Biochemist: The target is a putative transcriptional regulator from Vibrionaceae.

Its sequence is: MVSKLMFAMGKISLKTYADIGLYNQTLEYAASLPEALQFGDDVVYDFIKSQAVLSSQQDGYYLESINKIKFSSFEAFSQMRYESLIKTVLNLSCELLLENLESEINQ

The starting minibinder is: SRRRRRRRRRIEFPEIIAKAEKDDDFPDDVEEVALRMLDDDEDGPESPPFRDARDRLRWIIDYIRSAPKEILNGDNGDATFEEFLDVMFVLV

Computed backbone of the complex, before any changes:
């Protein structure tokens, strides 16, 4: 509700609001599944790829790093590394979204 | 809390992406609420409903900043992806 109100008043950007909505939609999808998601699952990769905060030129490096590991021929040996990188990128995306949100509501 | 309730609608992941990319996902009641707050505005400082919403978002931001790092960091990182998403649900 609060973020929806701020978006309606023009105080937060569409990109920031869309990323907030992506969290809710992804949680709804995950709740529909019979088994818990793993960080290495394609749904988590697609969640990361869909975030506006990571699509900026500044953050393209991390998406490229994920892609290189994800499509590596050494999948069995890199599973722990891939999931660790996924967690790192999730933390980064969260921090970037919160920084943008804070900057936007303070203006 | 509403973040504990499970919706019954199944959403395919391509639908999630398409919905996030469009700006027509505007809730029906949001424009009406914004118009009421604009009617309450005075010449001068920010309106009280805006200041309250901004202050609430600042509290939520501080909460999330302490939580996601605890969930994903360290050798105690046994949190699931769903638990990570649930922390962020407070923004919705």
């Amino acid at each position: 509700m609060v973020s929806k109100l701020m978006f309606a008043m023009g105080k937060i950007s569409l990109k920031t609001y869309a990323d907030i909505g992506l969290y809710n939609q992804t949680l709804e999808y995950a709740a529909s599944l019979p088994e818990a998601l793993q960080f290495g699952d394609d749904v988590v990769y697609d969640f990361i790829k869909s975030q506006a905060v990571l699509s900026s030129q500044q953050d393209g490096y991390y998406l490229e790093s994920i892609n290189k590991i994800k499509f590596s021929s050494f999948e069995a040996f890199s599973q722990m590394r891939y999931e660790s990188l996924i967690k790192t990128v999730l933390n980064l995306s969260c921090e970037l979204l919160l920084e943008n949100l804070e900057s936007e509501i303070n203006q | 809390s509403r973040r504990r309730r499970r919706r019954r609608r199944r959403i395919e992941f391509p639908e999630i992406i398409a919905k996030a990319e469009k700006d027509d996902d505007f809730p029906d009641d949001v424009e009406e609420v914004a118009l009421r707050m604009l009617d309450d505005d005075e010449d001068g400082p920010e309106s009280p409903p805006f200041r309250d919403a901004r202050d609430r978002l600042r509290w939520i931001i501080d909460y999330i900043r302490s939580a996601p790092k605890e969930i994903l960091n360290g050798d105690n990182g046994d949190a699931t992806f769903e638990e990570f998403l649930d922390v962020m649900f407070v923004l919705v």

Structural biologist: Every structure and outcome here is a computational prediction about the interface, not a measurement.

Biochemist: Are the binder edits Glu12 to Lys, Ala53 to Gly and Leu85 to Lys likely to make it stickier?

Structural biologist: No, predicted binding is about unchanged, so the starting design remains our reference. In helix 3, Leu85 packs against target Tyr23, Thr26, Leu27 and Phe47. Lysine keeps Leu27 and reaches Ala30 and Ala31 in a shifted pose, which may compensate. Gly53 loosens contact with target Leu5 and Met6, while position 12 has no steady partner.

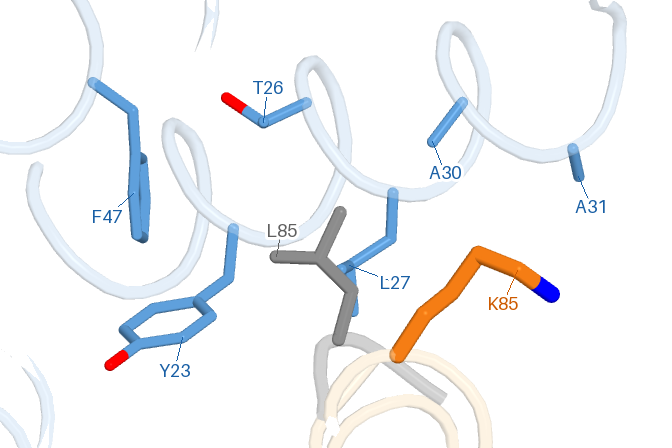
Leu85 to Lys, with the old side chain gray, the new one orange, and target residues including Tyr23, Leu27 and Ala30 blue. The close-ups each come from a single predicted structure, whose polar contacts are dashed; a bond that most other predictions lack is treated as absent in the text.

Biochemist: Good or bad for binding: Lys19 to Asn, Ile61 to Trp and Arg65 to His?

Structural biologist: Predicted to be bad, with no reliable pose. In the reference, helix 2 sets Ile61 against target Leu98, Leu101 and Glu102, and Arg65 forms a salt bridge with that glutamate. Tryptophan may crowd the patch, and the shorter, mostly neutral histidine is a poor substitute for arginine.

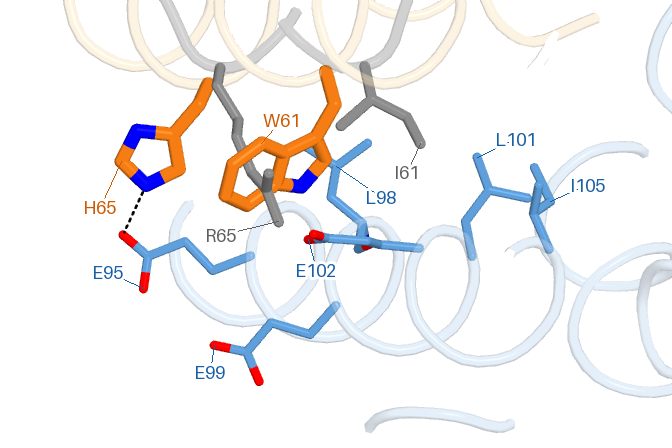
Ile61 to Trp and Arg65 to His, with target Leu98, Leu101 and Glu102.

Biochemist: Do Glu12 to Arg, Ala20 to Val and Asp25 to Leu strengthen the binder's hold?

Structural biologist: No, modelled binding stays roughly where it was. Val20 finds target Leu14, Leu25 loses aspartate's glancing contacts, and position 12 remains unengaged. These helix 1 positions seem peripheral.

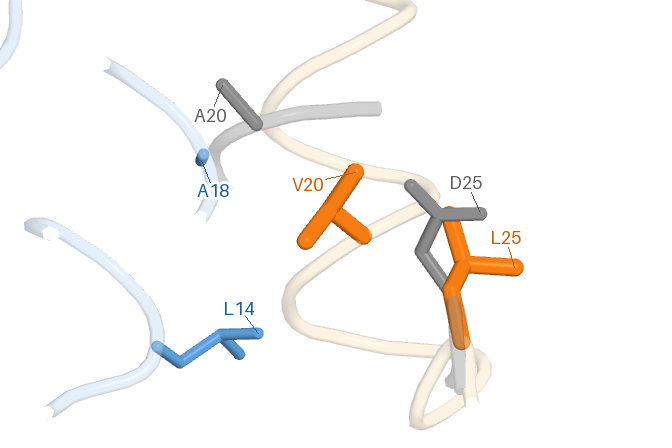
Ala20 to Val and Asp25 to Leu, with target Leu14 and Ala18 and the old binder laid onto the new pose.

Biochemist: What's the likely effect of Ile11 to Thr, Arg58 to Leu and Leu72 to Phe?

Structural biologist: No real change is predicted. Position 58 trades a hydrogen bond to target Asn106 for packing against Ile105. Leu72 touches target Phe39, Leu90 and Asn91, whereas phenylalanine keeps only Asn91. A new contact between binder Phe13 and target Thr26 may offset some of that.

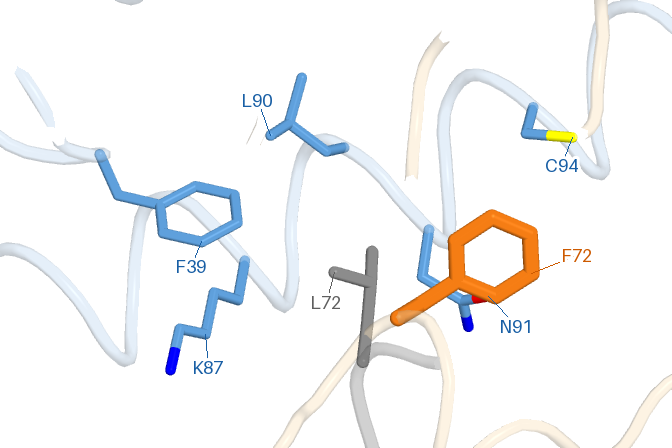
Leu72 to Phe, with target Phe39, Leu90 and Asn91.

Biochemist: Would Phe13 to Leu, Leu38 to Arg and Glu82 to Met strengthen the grip?

Structural biologist: Yes, predicted binding strengthens, and this variant becomes the reference. Met82 stays against target Ala30 and Ala36, and both it and binder Phe81 now form backbone-to-backbone hydrogen bonds with target Leu37. An uncharged side chain may settle more easily beside this nonpolar stretch. Positions 13 and 38 make little contact, though no edit is isolated.

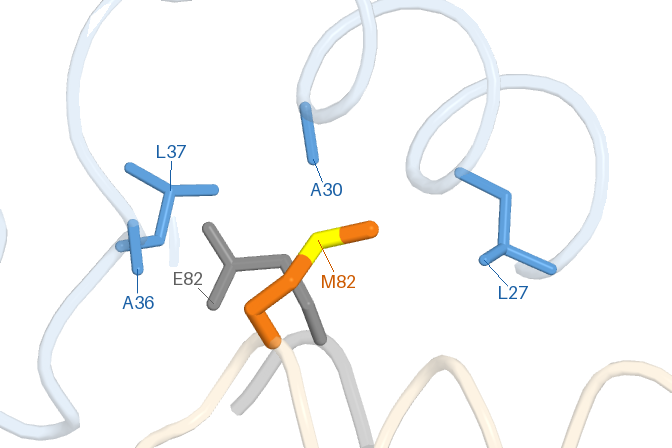
Glu82 to Met, with target Ala30, Ala36 and Leu37.

Biochemist: With Arg56 to Ser, Leu85 to Lys and Val92 to Leu, what happens to binding?

Structural biologist: Predicted binding drops sharply, and the pose becomes uncertain. The edits endanger reference contacts with target Val2, the Tyr23 patch and Asn24, respectively. Lys85 is tolerated in an earlier variant, so the other edits or the changed background may be responsible.

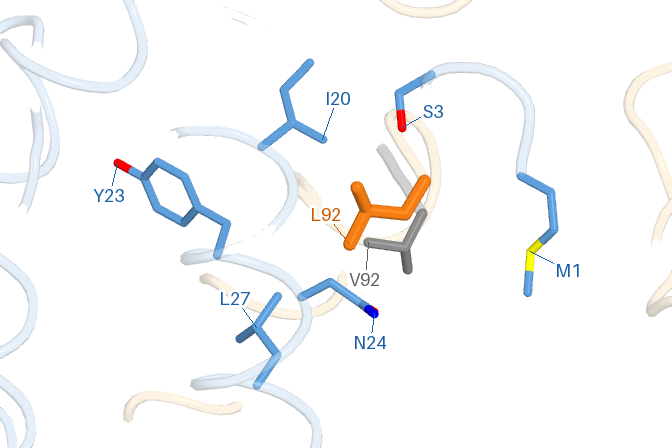
Val92 to Leu, with target Met1, Ile20 and Asn24.

Biochemist: Are Leu72 to Phe, Phe89 to Gln and Leu91 to Phe likely to make the binder stickier?

Structural biologist: No, it is expected to bind about equally. Phe72 again keeps only target Asn91, Gln89 still lies against Leu27, and Phe91 retains Ile20 while exchanging Tyr23 and Leu97 for Leu101. The end of binder helix 3 seems accommodating.

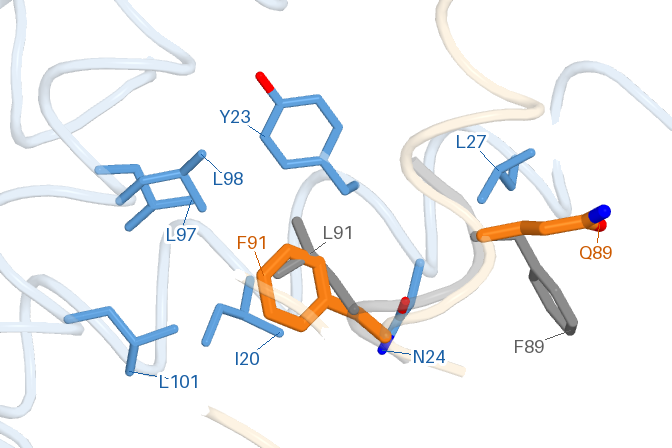
Leu91 to Phe and Phe89 to Gln, with target Ile20, Leu27 and Leu101.

Biochemist: Good or bad: Ile16 to Thr, Val33 to Phe and Ile64 to Gln?

Structural biologist: Very bad in the prediction, which cannot place the binder confidently. In the reference, Ile64 rests on target Leu98 and Ile16 on target Gln25, while Val33 has no steady partner. Polar replacements may weaken that packing, or the edits may disturb the binder's own fold.

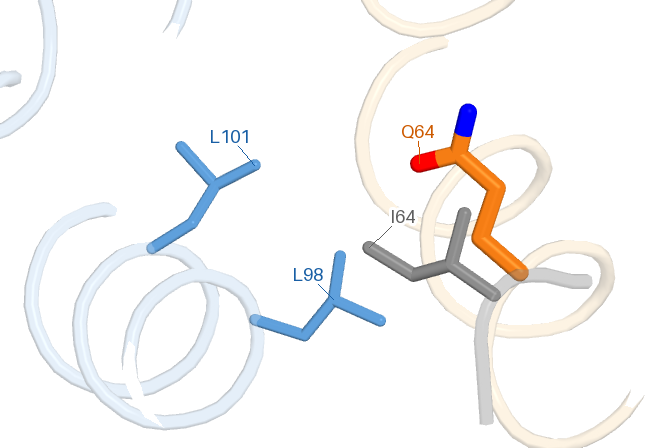
Ile64 to Gln, with target Leu98 and Leu101.

Biochemist: Do Ile11 to Arg, Met37 to Asn and Val92 to Ala strengthen the hold?

Structural biologist: No, computed binding gets weaker. Asn37 loses methionine's contact with target Leu5, Ala92 only grazes target Asn24, and Arg11 finds no partner. Reduced nonpolar packing is a plausible cause, although the pose also moves.

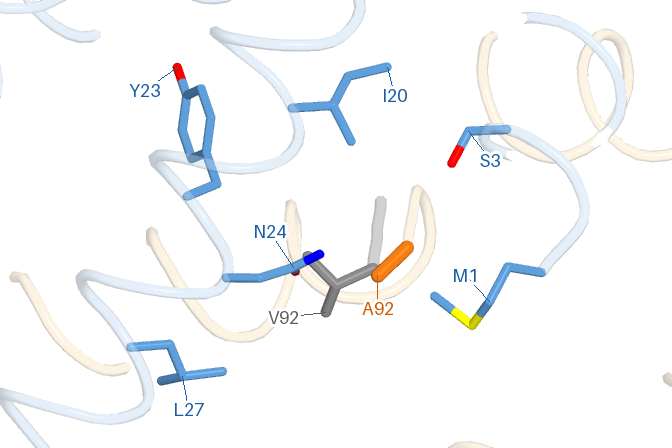
Val92 to Ala, with target Met1, Ser3, Ile20 and Asn24.

Biochemist: What's the likely effect of Arg7 to Val, Ala53 to Val and Leu72 to Glu?

Structural biologist: A large predicted loss, without a dependable pose. Leu72 sits among target Phe39, Lys87, Leu90 and Asn91, where burying a carboxylate could be costly despite the lysine. Val53 might also crowd target Leu5 and Met6.

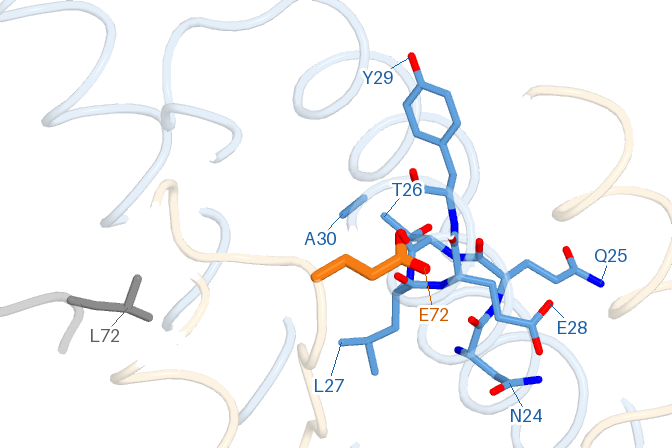
Leu72 to Glu, with the variant laid onto the earlier design's pose and target Asn24 through Ala30 drawn.

Biochemist: Would Ile17 to Val, Asp23 to Gly and Met82 to Glu strengthen the grip?

Structural biologist: No, the modelled grip weakens. With glutamate back, both backbone-to-backbone bonds to target Leu37 disappear, though Glu82 still makes a hydrogen bond there. Binder positions 17 and 23 hardly meet the target, which supports a preference for an uncharged residue at 82.

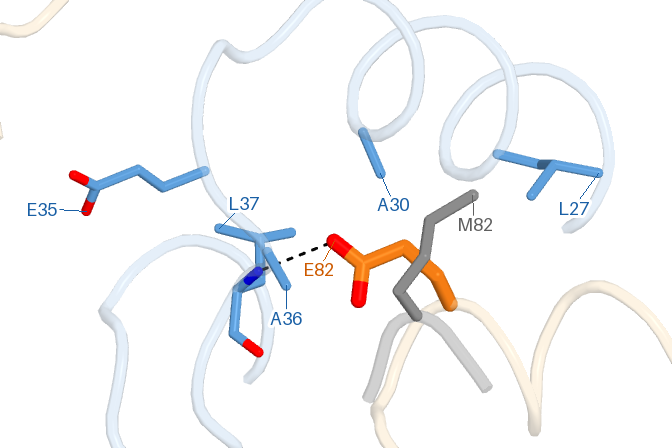
Met82 to Glu, with target Ala30, Ala36 and Leu37.

Biochemist: Suppose the edits are Lys69 to His, Ala79 to Ser and Leu85 to Tyr. What happens?

Structural biologist: Predicted binding decreases. His69 loses the salt bridge to target Glu95, and the bulkier Tyr85 keeps target Leu27 but gives up Tyr23 and Thr26. A new hydrogen bond from Ser79 to target Lys87 apparently cannot compensate.

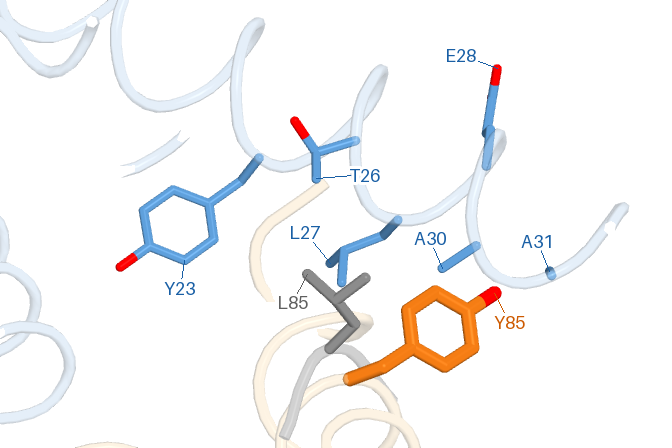
Leu85 to Tyr, with target Tyr23, Thr26 and Leu27.

Biochemist: Are Pro49 to Tyr, Leu57 to Phe and Lys69 to Tyr likely to make it stickier?

Structural biologist: No, it is predicted to be less sticky. Phe57 adds target Ser3, Ile12 and Leu101, and position 49 still only brushes Leu5. However, Tyr69 loses the bridge to target Glu95, and binder Met82 loses its backbone bond to Leu37. Those bonds may matter more than extra packing.

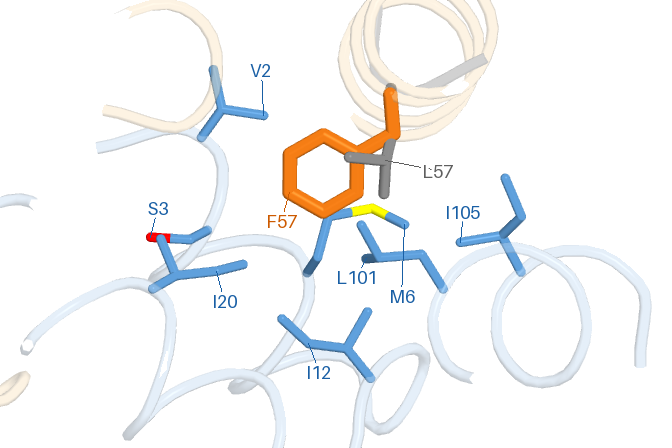
Leu57 to Phe, with target Val2, Met6, Ile12 and Ile105.

Biochemist: Good or bad for binding: Ile61 to Met, Met82 to Thr and Val92 to Ser?

Structural biologist: Good, by prediction, and all three carry into the new reference. Thr82 keeps the backbone pairing with target Leu37 and adds another hydrogen bond to that backbone, presumably through its hydroxyl. Flexible Met61 preserves contacts with target Leu98, Leu101, Glu102 and Ile105, while Ser92 only skims Asn24. The added bond could explain the gain, but the edits come together.

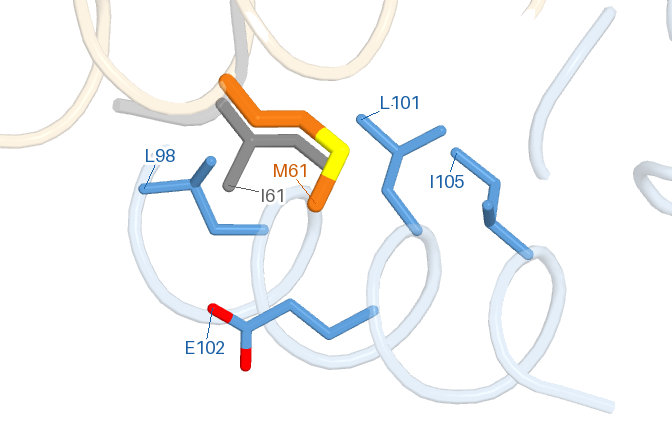
Ile61 to Met, with target Leu98, Leu101, Glu102 and Ile105.

Biochemist: Do Arg10 to Lys, Phe26 to Trp and Ile64 to Pro strengthen the hold?

Structural biologist: No, predicted binding is far weaker, and no convincing pose emerges. Of these positions, only Ile64 steadily contacts the target in the reference, at Leu98. Proline lacks a backbone amide hydrogen and probably disrupts helix 2.

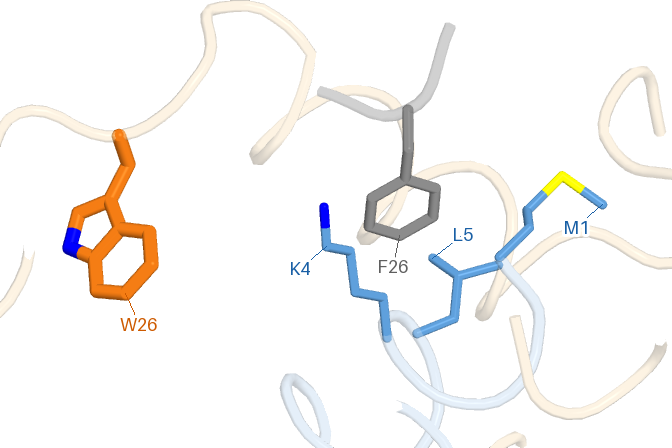
Phe26 to Trp, with the variant laid onto the earlier design's pose and target Met1, Lys4 and Leu5 drawn.

Biochemist: What's the likely effect of Met37 to His, Arg54 to His and Leu91 to Phe?

Structural biologist: No real change in computed binding, so the reference stays. His37 loses target Met9, while His54 keeps Met6 and adds Ile105. Phe91 gains target Leu97 and a backbone hydrogen bond to Asn24. The contacts don't explain why these additions bring no benefit.

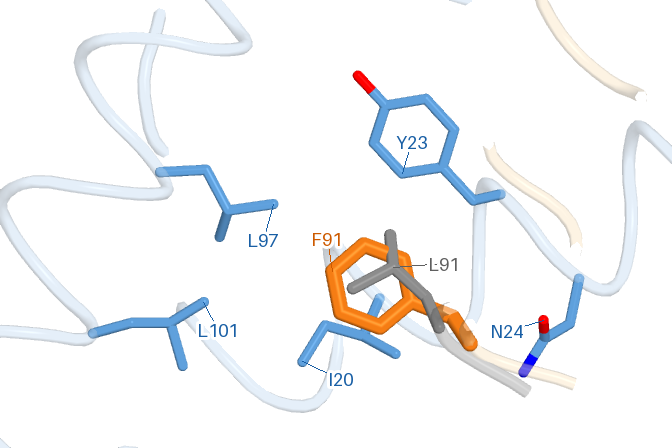
Leu91 to Phe, with target Ile20, Tyr23, Asn24 and Leu97.

Biochemist: Would Ile16 to Phe, Ala34 to Gly and Asn73 to Phe strengthen the grip?

Structural biologist: Yes, the predicted grip strengthens, making this the reference. Phe16 reaches target Tyr29, where isoleucine has no steady contact. Phe73 replaces a hydrogen bond to target Asn91 with packing against Lys87 and Asn91, and binder Lys69 now hydrogen-bonds to that asparagine. Gly34 loses target Ala8. Either ring may help by covering more surface.

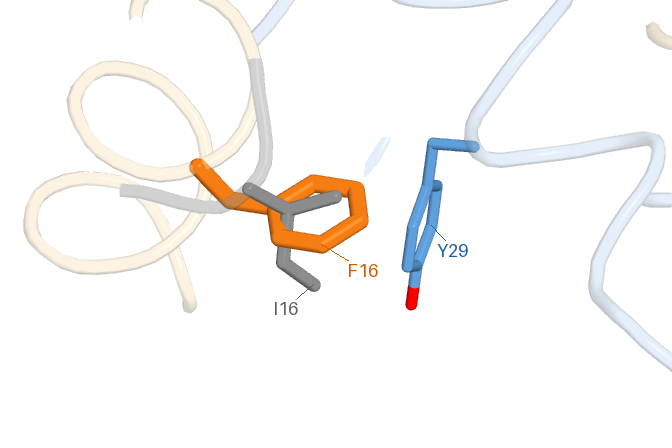
Ile16 to Phe, with target Tyr29.

Biochemist: Which design is best overall?

Structural biologist: This latest reference, predicted to bind far better than the start. It carries Leu13, Phe16, Gly34, Arg38, Met61, Phe73, Thr82 and Ser92.

Its sequence is: SRRRRRRRRRIELPEFIAKAEKDDDFPDDVEEVGLRMRDDDEDGPESPPFRDARDRLRWIMDYIRSAPKEILFGDNGDATFTEFLDVMFVLS

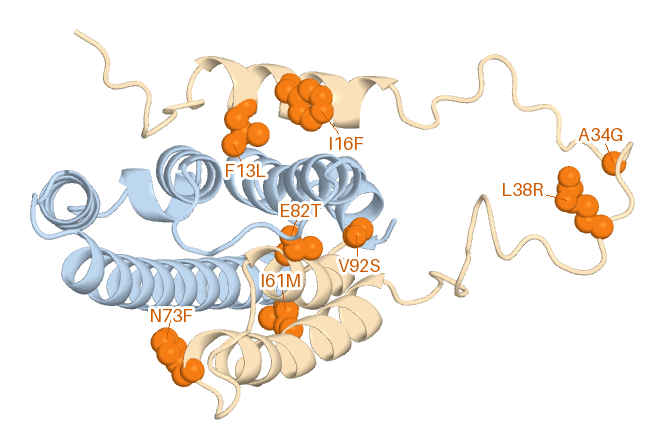
The whole final complex, with the target pale blue, the binder pale orange, and side chains that differ from the start as orange spheres.

Biochemist: What does this target want from a binder?

Structural biologist: The predictions favor two largely nonpolar helical faces secured by polar bonds, though grouped edits make each preference an inference. On helix 2, that means Met61 and Ile64 against target Leu98, leucine or phenylalanine at 72, and positive Arg65 and Lys69 opposite target Glu102 and Glu95. On helix 3, hydrophobic Phe81, Phe84, Leu85 and Met88 cover the surface around target Tyr23, Leu27, Phe39 and Leu90, while an uncharged residue at 82, such as threonine, bonds to the target's Leu37 backbone. Aromatic rings at binder positions 16 and 73 appear to extend the interface.

The predictions disfavor variants with glutamine or proline at 64, glutamate at 72 or 82, tryptophan at 61, or either salt bridge removed.